Student: Which surface does this minibinder cover on its target, a HEPN domain-containing protein from Cytophagales?

The target sequence is: MYDQKVNTTFDQADELFRIAQEELCKPEEDVVPYMVCRNAFKSVNKYLTAFLLKHGMDIHASMSLEVLLDACRQIDPAFNELNLNLLYSTGEKEDVWMDMGTVNEYIALAKQTRQMVGQEE

The starting binder is: GRELLREVERAIERSGSDPERFSVRAILRFGIALILDRLDAIDDPREQVAVVDRFGAELIEAYGEEAFRREFRELAALRDRARAQ

Computed backbone of the complex, before any changes:
């Protein structure tokens, strides 16, 4: 049954990522860059959570993205290639409204994370 | 109050953009996202309800209940449960 929890978590990550990508497809006046970054960030969190659950780890709500990535790296050194430093400050700064360069980087990192987590399945 | 909507406006202005360039729908969705972020930080159901009641009401007052319900049914449902108490 832990396989079902892993799959559910991965599907939740995919939904968040899809929502982020769909936001970018809207007419310019309808795009909310904050929503893209928010959903992309949450998708990365859920992808790493799914990976850790697949490997039998207990995940606590208090675990930061940095802690999750460190745990992933202990299991699979390939995660050393994933640099999530940009995402660590999400929500911690005054820049609630992000520029499009940052938005695209968030999307690229979410895509990279998905590829790393999903390639074994 | 107008605390949430002023927060949205300030964020847009800090980014160097004119709030008037964004559709009503985009502004509403931004406000909804800020409410959701606050709920993510809260474990206490009573506090979650208070946040939903207060800030959801700001959006409904500004843009109407129909628009609010259309953009996020889950948040509207949480608000309905809070008010039924």
């Amino acid at each position: 049954m832990y396989d079902q929890k892993v799959n559910t978590t991965f599907d939740q990550a995919d939904e968040l990522f899809r929502i982020a990508q769909e936001e970018l497809c809207k007419p310019e006046e309808d795009v909310v860059p904050y929503m893209v970054c928010r959903n992309a960030f949450k998708s990365v969190n859920k992808y790493l959570t799914a990976f850790l659950l697949k490997h039998g780890m207990d995940i606590h709500a208090s675990m930061s993205l940095e802690v999750l990535l460190d745990a992933c790296r202990q299991i699979d050194p390939a995660f050393n290639e994933l640099n999530l430093n940009l995402l660590y400050s999400t929500g911690e700064k005054e820049d609630v409204w992000m520029d499009m360069g940052t938005v695209n980087e968030y999307i690229a990192l979410a895509k990279q994370t998905r590829q790393m987590v999903g390639q074994e399945e | 109050g107008r605390e949430l909507l002023r927060e949205v406006e300030r964020a847009i202005e800090r980014s160097g953009s004119d709030p008037e360039r964004f559709s009503v729908r985009a502004i509403l969705r931004f406000g909804i996202a800020l409410i959701l972020d606050r709920l993510d930080a809260i474990d206490d159901p009573r506090e979650q309800v208070a946040v939903v009641d207060r800030f959801g009401a700001e959006l409904i007052e500004a843009y109407g209940e129909e628009a609010f319900r259309r953009e996020f049914r889950e948040l509207a449902a949480l608000r309905d449960r809070a008010r039924a108490q």

Tutor: It covers an acidic stretch, including target E28, E29 and D30, and a neighbouring hydrophobic patch of V32, Y34 and W97, with R38 alongside. All structures and binding outcomes here are computed predictions, not measurements.

Student: What does the substitution S23V do, in the loop before binder helix 2?

Tutor: It brings a large predicted loss. Binder S23 hydrogen bonds to target D30 and pairs backbone to backbone with E29, whereas the mutant cannot be placed reliably. Valine is branched and lacks a hydroxyl, so it probably suits this polar spot poorly. The starting design remains the baseline.

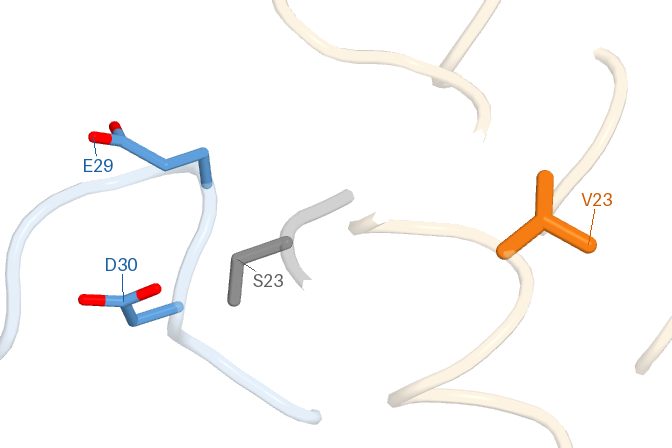
S23V overlaid on the baseline pose, with the old side chain gray, the new one orange and target E29 and D30 blue. Here and below, any dashes link polar atoms that lie close in one sampled model; the text goes by what most predictions agree on, which may be fewer bonds.

Student: And F30I, in helix 2?

Tutor: Predicted binding is much weaker. Binder F30 rests against target V32, Y34 and W97, and with isoleucine no dependable binding arrangement emerges. A smaller, branched side chain may be unable to span that patch as the ring does.

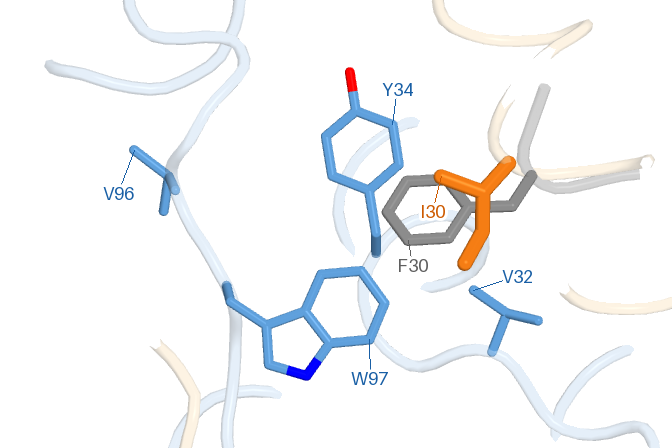
F30I with target V32, Y34, V96 and W97.

Student: What about S23K together with R29M?

Tutor: The pair is expected to hurt badly, and the binder's position becomes uncertain. It removes both the serine that bonds to target D30 and the helix 2 arginine that forms a salt bridge with target E23. Either loss could be responsible.

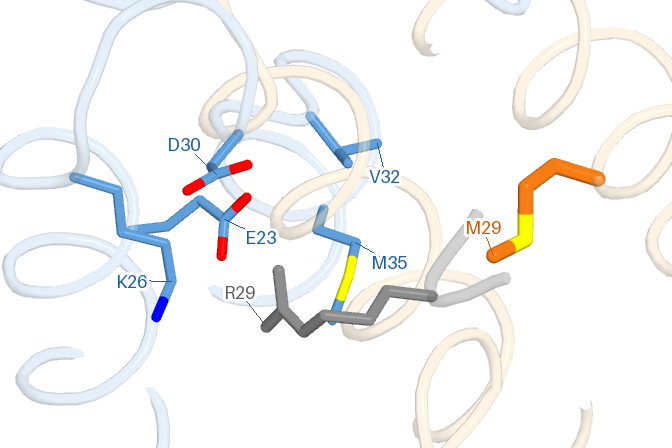
R29M overlaid on the baseline pose, with target E23, K26, D30, V32 and M35.

Student: How do R6E in helix 1 and L34R in helix 2 fare?

Tutor: They give a predicted gain, and both enter the baseline. Binder position 6 has no lasting target contact before or after, while R34 lies against target Y34 as leucine did. Arginine may suit the acidic surroundings, but neither substitution can be credited alone.

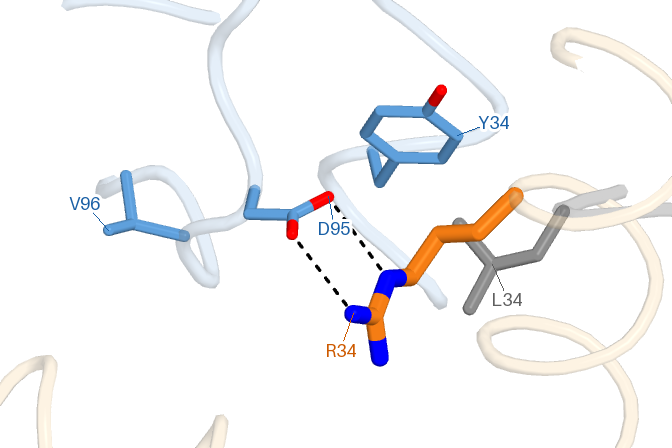
L34R with target Y34, D95 and V96.

Student: What happens with S17P, in the loop after helix 1?

Tutor: It is predicted to weaken binding. Binder S17 makes no persistent contact and the mutant has no reliable placement, so contacts offer no explanation. Proline might restrict the loop's shape.

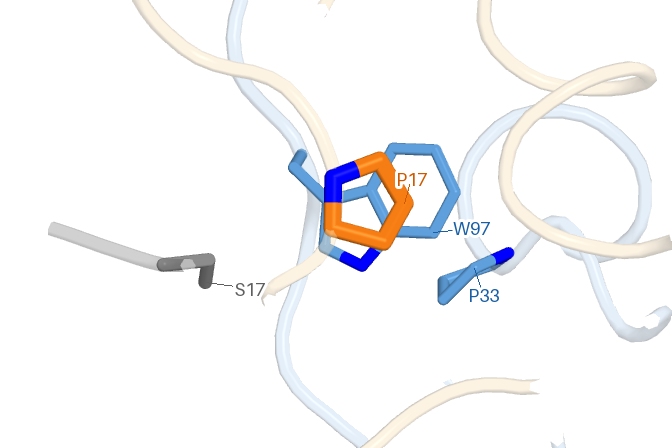
S17P overlaid on the baseline pose, with target P33 and W97.

Student: And S17Y combined with R25N, in helix 2?

Tutor: Predicted binding is weaker. Binder Y17 only grazes target W97, and N25 loses the salt bridge that R25 makes with target D30. Binder R29 gains a hydrogen bond to the D30 backbone, perhaps too little compensation, though the substitutions' effects cannot be separated.

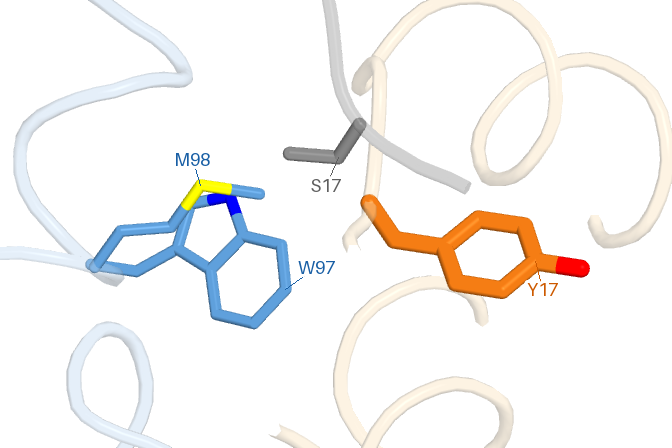
S17Y with target W97 and M98, the old binder overlaid on the new pose.

Student: What comes of R21Y in the loop with D37N in helix 2?

Tutor: A large predicted loss, with no trustworthy pose. In the baseline, binder R21 merely brushes target E28 and E29, but D37 hydrogen bonds to target Y34 and forms a salt bridge with R38. Neutralising that aspartate is a plausible cause, although R21Y may contribute.

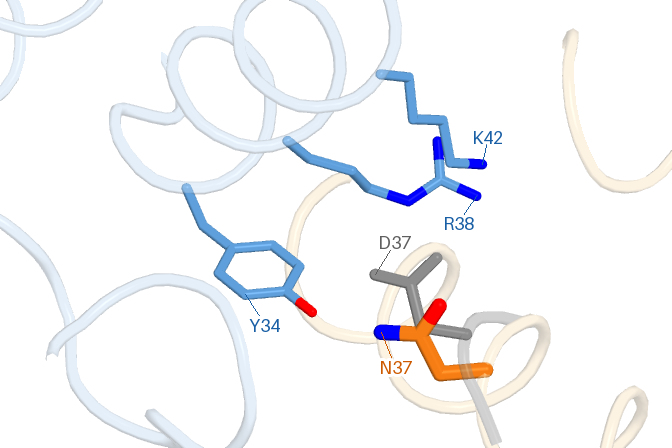
D37N overlaid on the baseline pose, with target Y34, R38 and K42.

Student: How does S15Y, in helix 1, compare?

Tutor: It is expected to hurt. Binder S15 has no regular partner in this baseline, while Y15 lies against target E94 and M98 and hydrogen bonds to D95. Binder R29 also gains a bond to the backbone of target D30. These added contacts leave the loss unexplained.

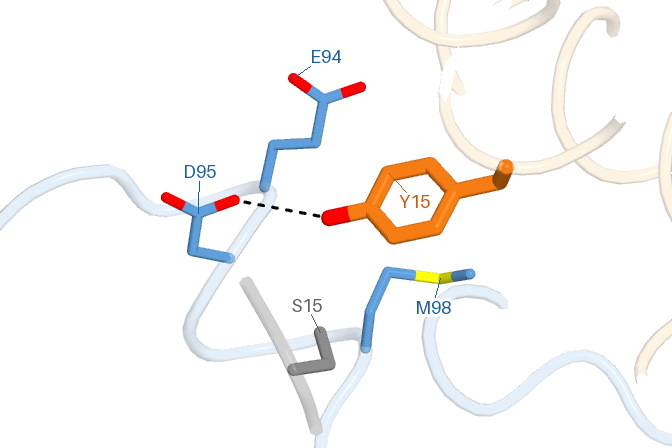
S15Y with target E94, D95 and M98, the old binder overlaid on the new pose.

Student: What about F22Q in the loop plus A26V in helix 2?

Tutor: Together they are predicted to weaken binding sharply, leaving the pose unresolved. Binder F22 lightly touches target E29 and V31, and A26 sits against D30. Valine may crowd that close approach, or the loop may need its aromatic ring.

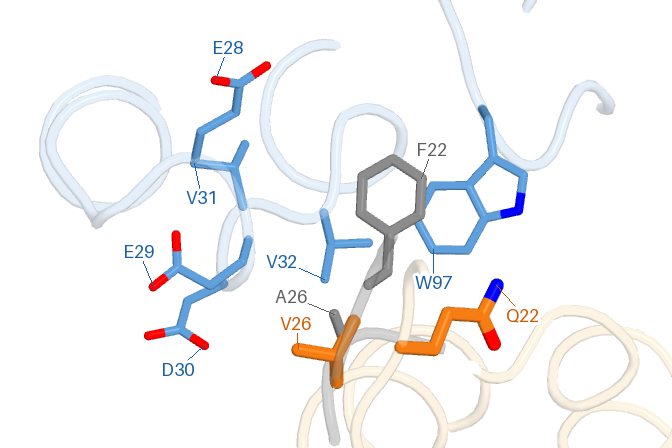
F22Q and A26V with target E28, E29, D30, V31, V32 and W97.

Student: What does R34H do?

Tutor: It is predicted to be very harmful. Binder R34 leans on target Y34, and the histidine mutant finds no convincing placement. Leucine and arginine both make that contact, so an aliphatic stretch may fit better than a short, polar ring.

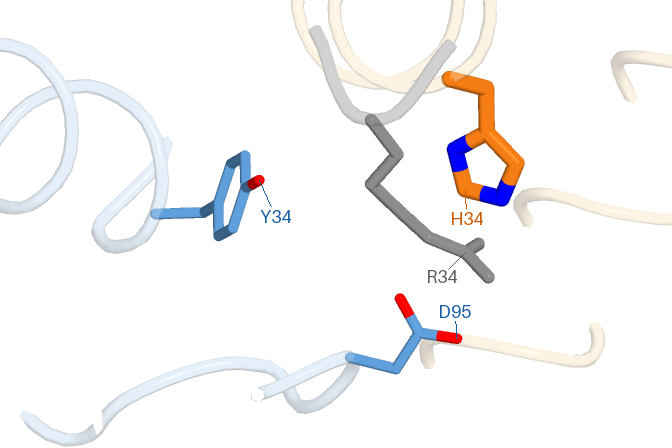
R34H overlaid on the baseline pose, with target Y34 and D95.

Student: And S15A?

Tutor: Predicted binding is far weaker, and the binder's placement is in doubt. Since binder S15 holds no consistent target contact in the baseline, the contacts do not explain why so small a change costs so much.

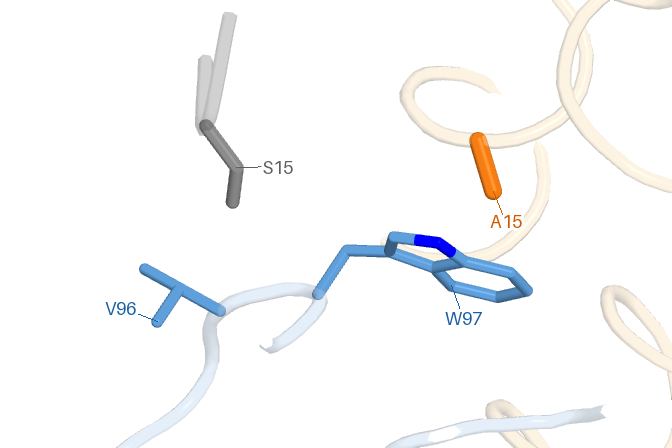
S15A overlaid on the baseline pose, with target V96 and W97.

Student: How does the mutant with R25K and A26M fare?

Tutor: It shows a large predicted loss and no settled pose. Binder R25 and A26 both meet target D30, by salt bridge and close packing respectively. Lysine keeps the charge, which makes methionine's bulk the likelier problem, though that is not isolated here.

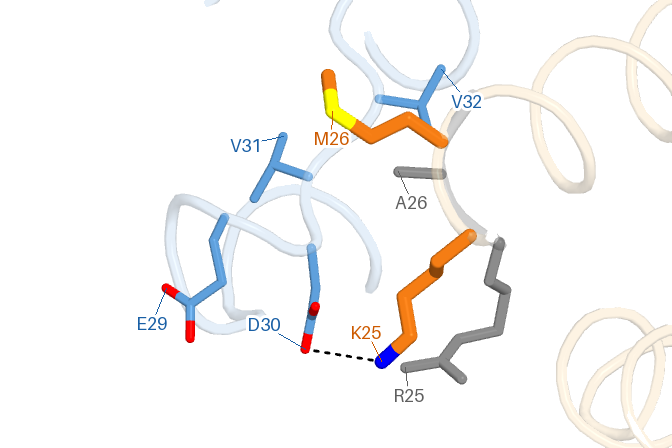
R25K and A26M with target E29, D30, V31 and V32.

Student: What is the outcome for S15K?

Tutor: It is predicted to be harmful. Binder S15 has no stable contact to lose, yet the lysine mutant cannot be positioned with confidence. With tyrosine, alanine and lysine all behind serine, serine may support the binder's local shape.

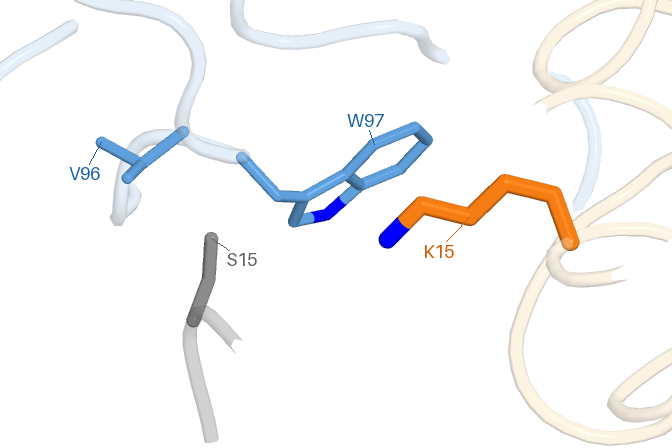
S15K overlaid on the baseline pose, with target V96 and W97.

Student: And R29N with R34E?

Tutor: They are expected to hurt greatly, and no reliable complex emerges. The binder gives up the arginines that pair with target E23 and rest on target Y34. Removing positive charge while adding negative charge probably suits this acidic surface poorly.

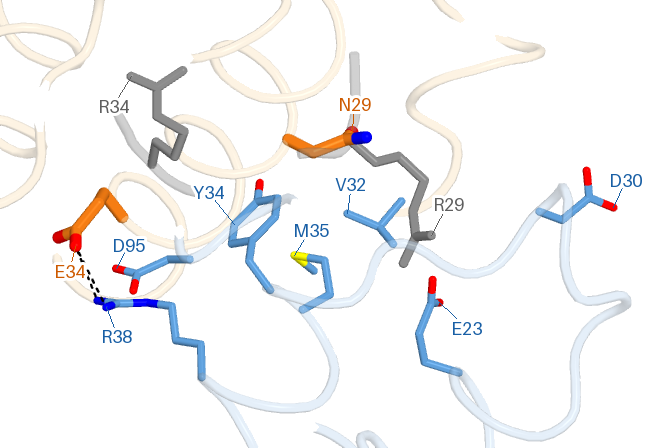
R29N and R34E with target E23, D30, V32, Y34, M35, R38 and D95.

Student: What about Q48H, in helix 3?

Tutor: Predicted binding is much stronger, and this mutant becomes the baseline. Neither Q48 nor H48 keeps contact with the target, but the pose shifts and binder helix 4 engages. Its L75 settles against target M35, and its R81 packs against target E15 and forms a salt bridge with it. The broader interface may account for the gain, though the contacts do not show how histidine brings it about.

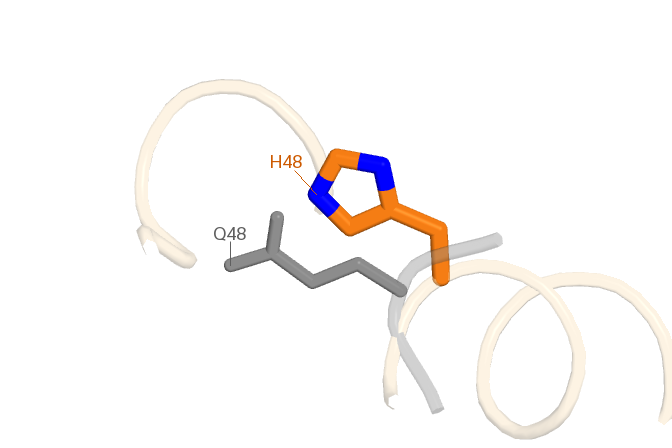
Q48H, with no target residue close enough to be drawn.

Student: What does A26R do?

Tutor: It is predicted to weaken binding severely. Binder A26 still sits against target D30, and the mutant's pose is uncertain. Although arginine could pair with aspartate, room seems to matter more here, consistent with the losses in the mutants carrying valine or methionine.

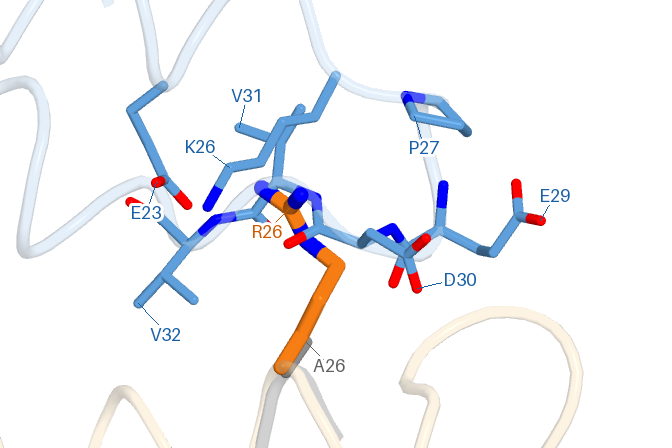
A26R overlaid on the baseline pose, with target E23, K26, P27, E29, D30, V31 and V32.

Student: Which design is best overall?

Tutor: The one carrying R6E, L34R and Q48H, with a confidently modelled interface and much stronger predicted binding than the start.

Its sequence is: GRELLEEVERAIERSGSDPERFSVRAILRFGIARILDRLDAIDDPREHVAVVDRFGAELIEAYGEEAFRREFRELAALRDRARAQ

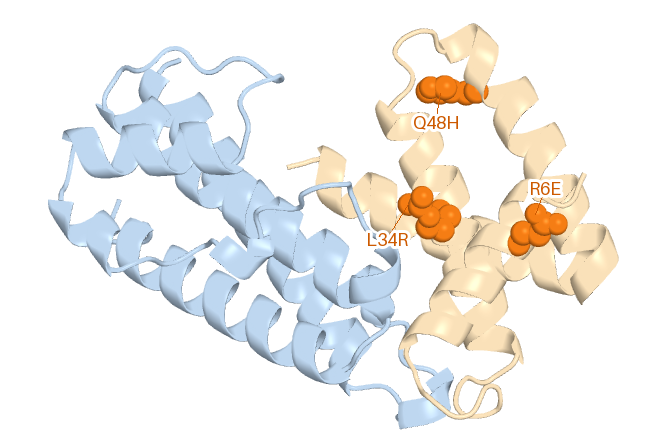
The final complex, with the target pale blue, the binder pale orange and side chains that differ from the start as orange spheres.

Student: So what does this target want from a binder?

Tutor: The predictions favor an interface centred on helix 2 and the preceding loop. Against target E29 and D30, they favor a small hydrogen-bonding residue at binder position 23 and alanine at 26. They prefer an aromatic ring at 30, which in the final design covers target V32, Y34 and M98.

Around that centre, they favor complementary charges: binder R29 with target E23, binder D37 with target R38, and binder R34, which ends up lying on target Y34 and pairing with E94. Support for 29 and 37 comes from contacts and paired substitutions only. Helix 4 extends the final interface, with hydrophobic L75 on target M35 and positive R81 pairing with target E15 and E22.

The predictions argue against bulk at binder position 26, histidine at 34, proline at 17, replacing S15 or S23, and stripping out the charged partners. They also suggest looking beyond direct contacts, since S15Y adds some yet gives a predicted loss, while H48 makes no lasting contact itself and gives a large predicted gain.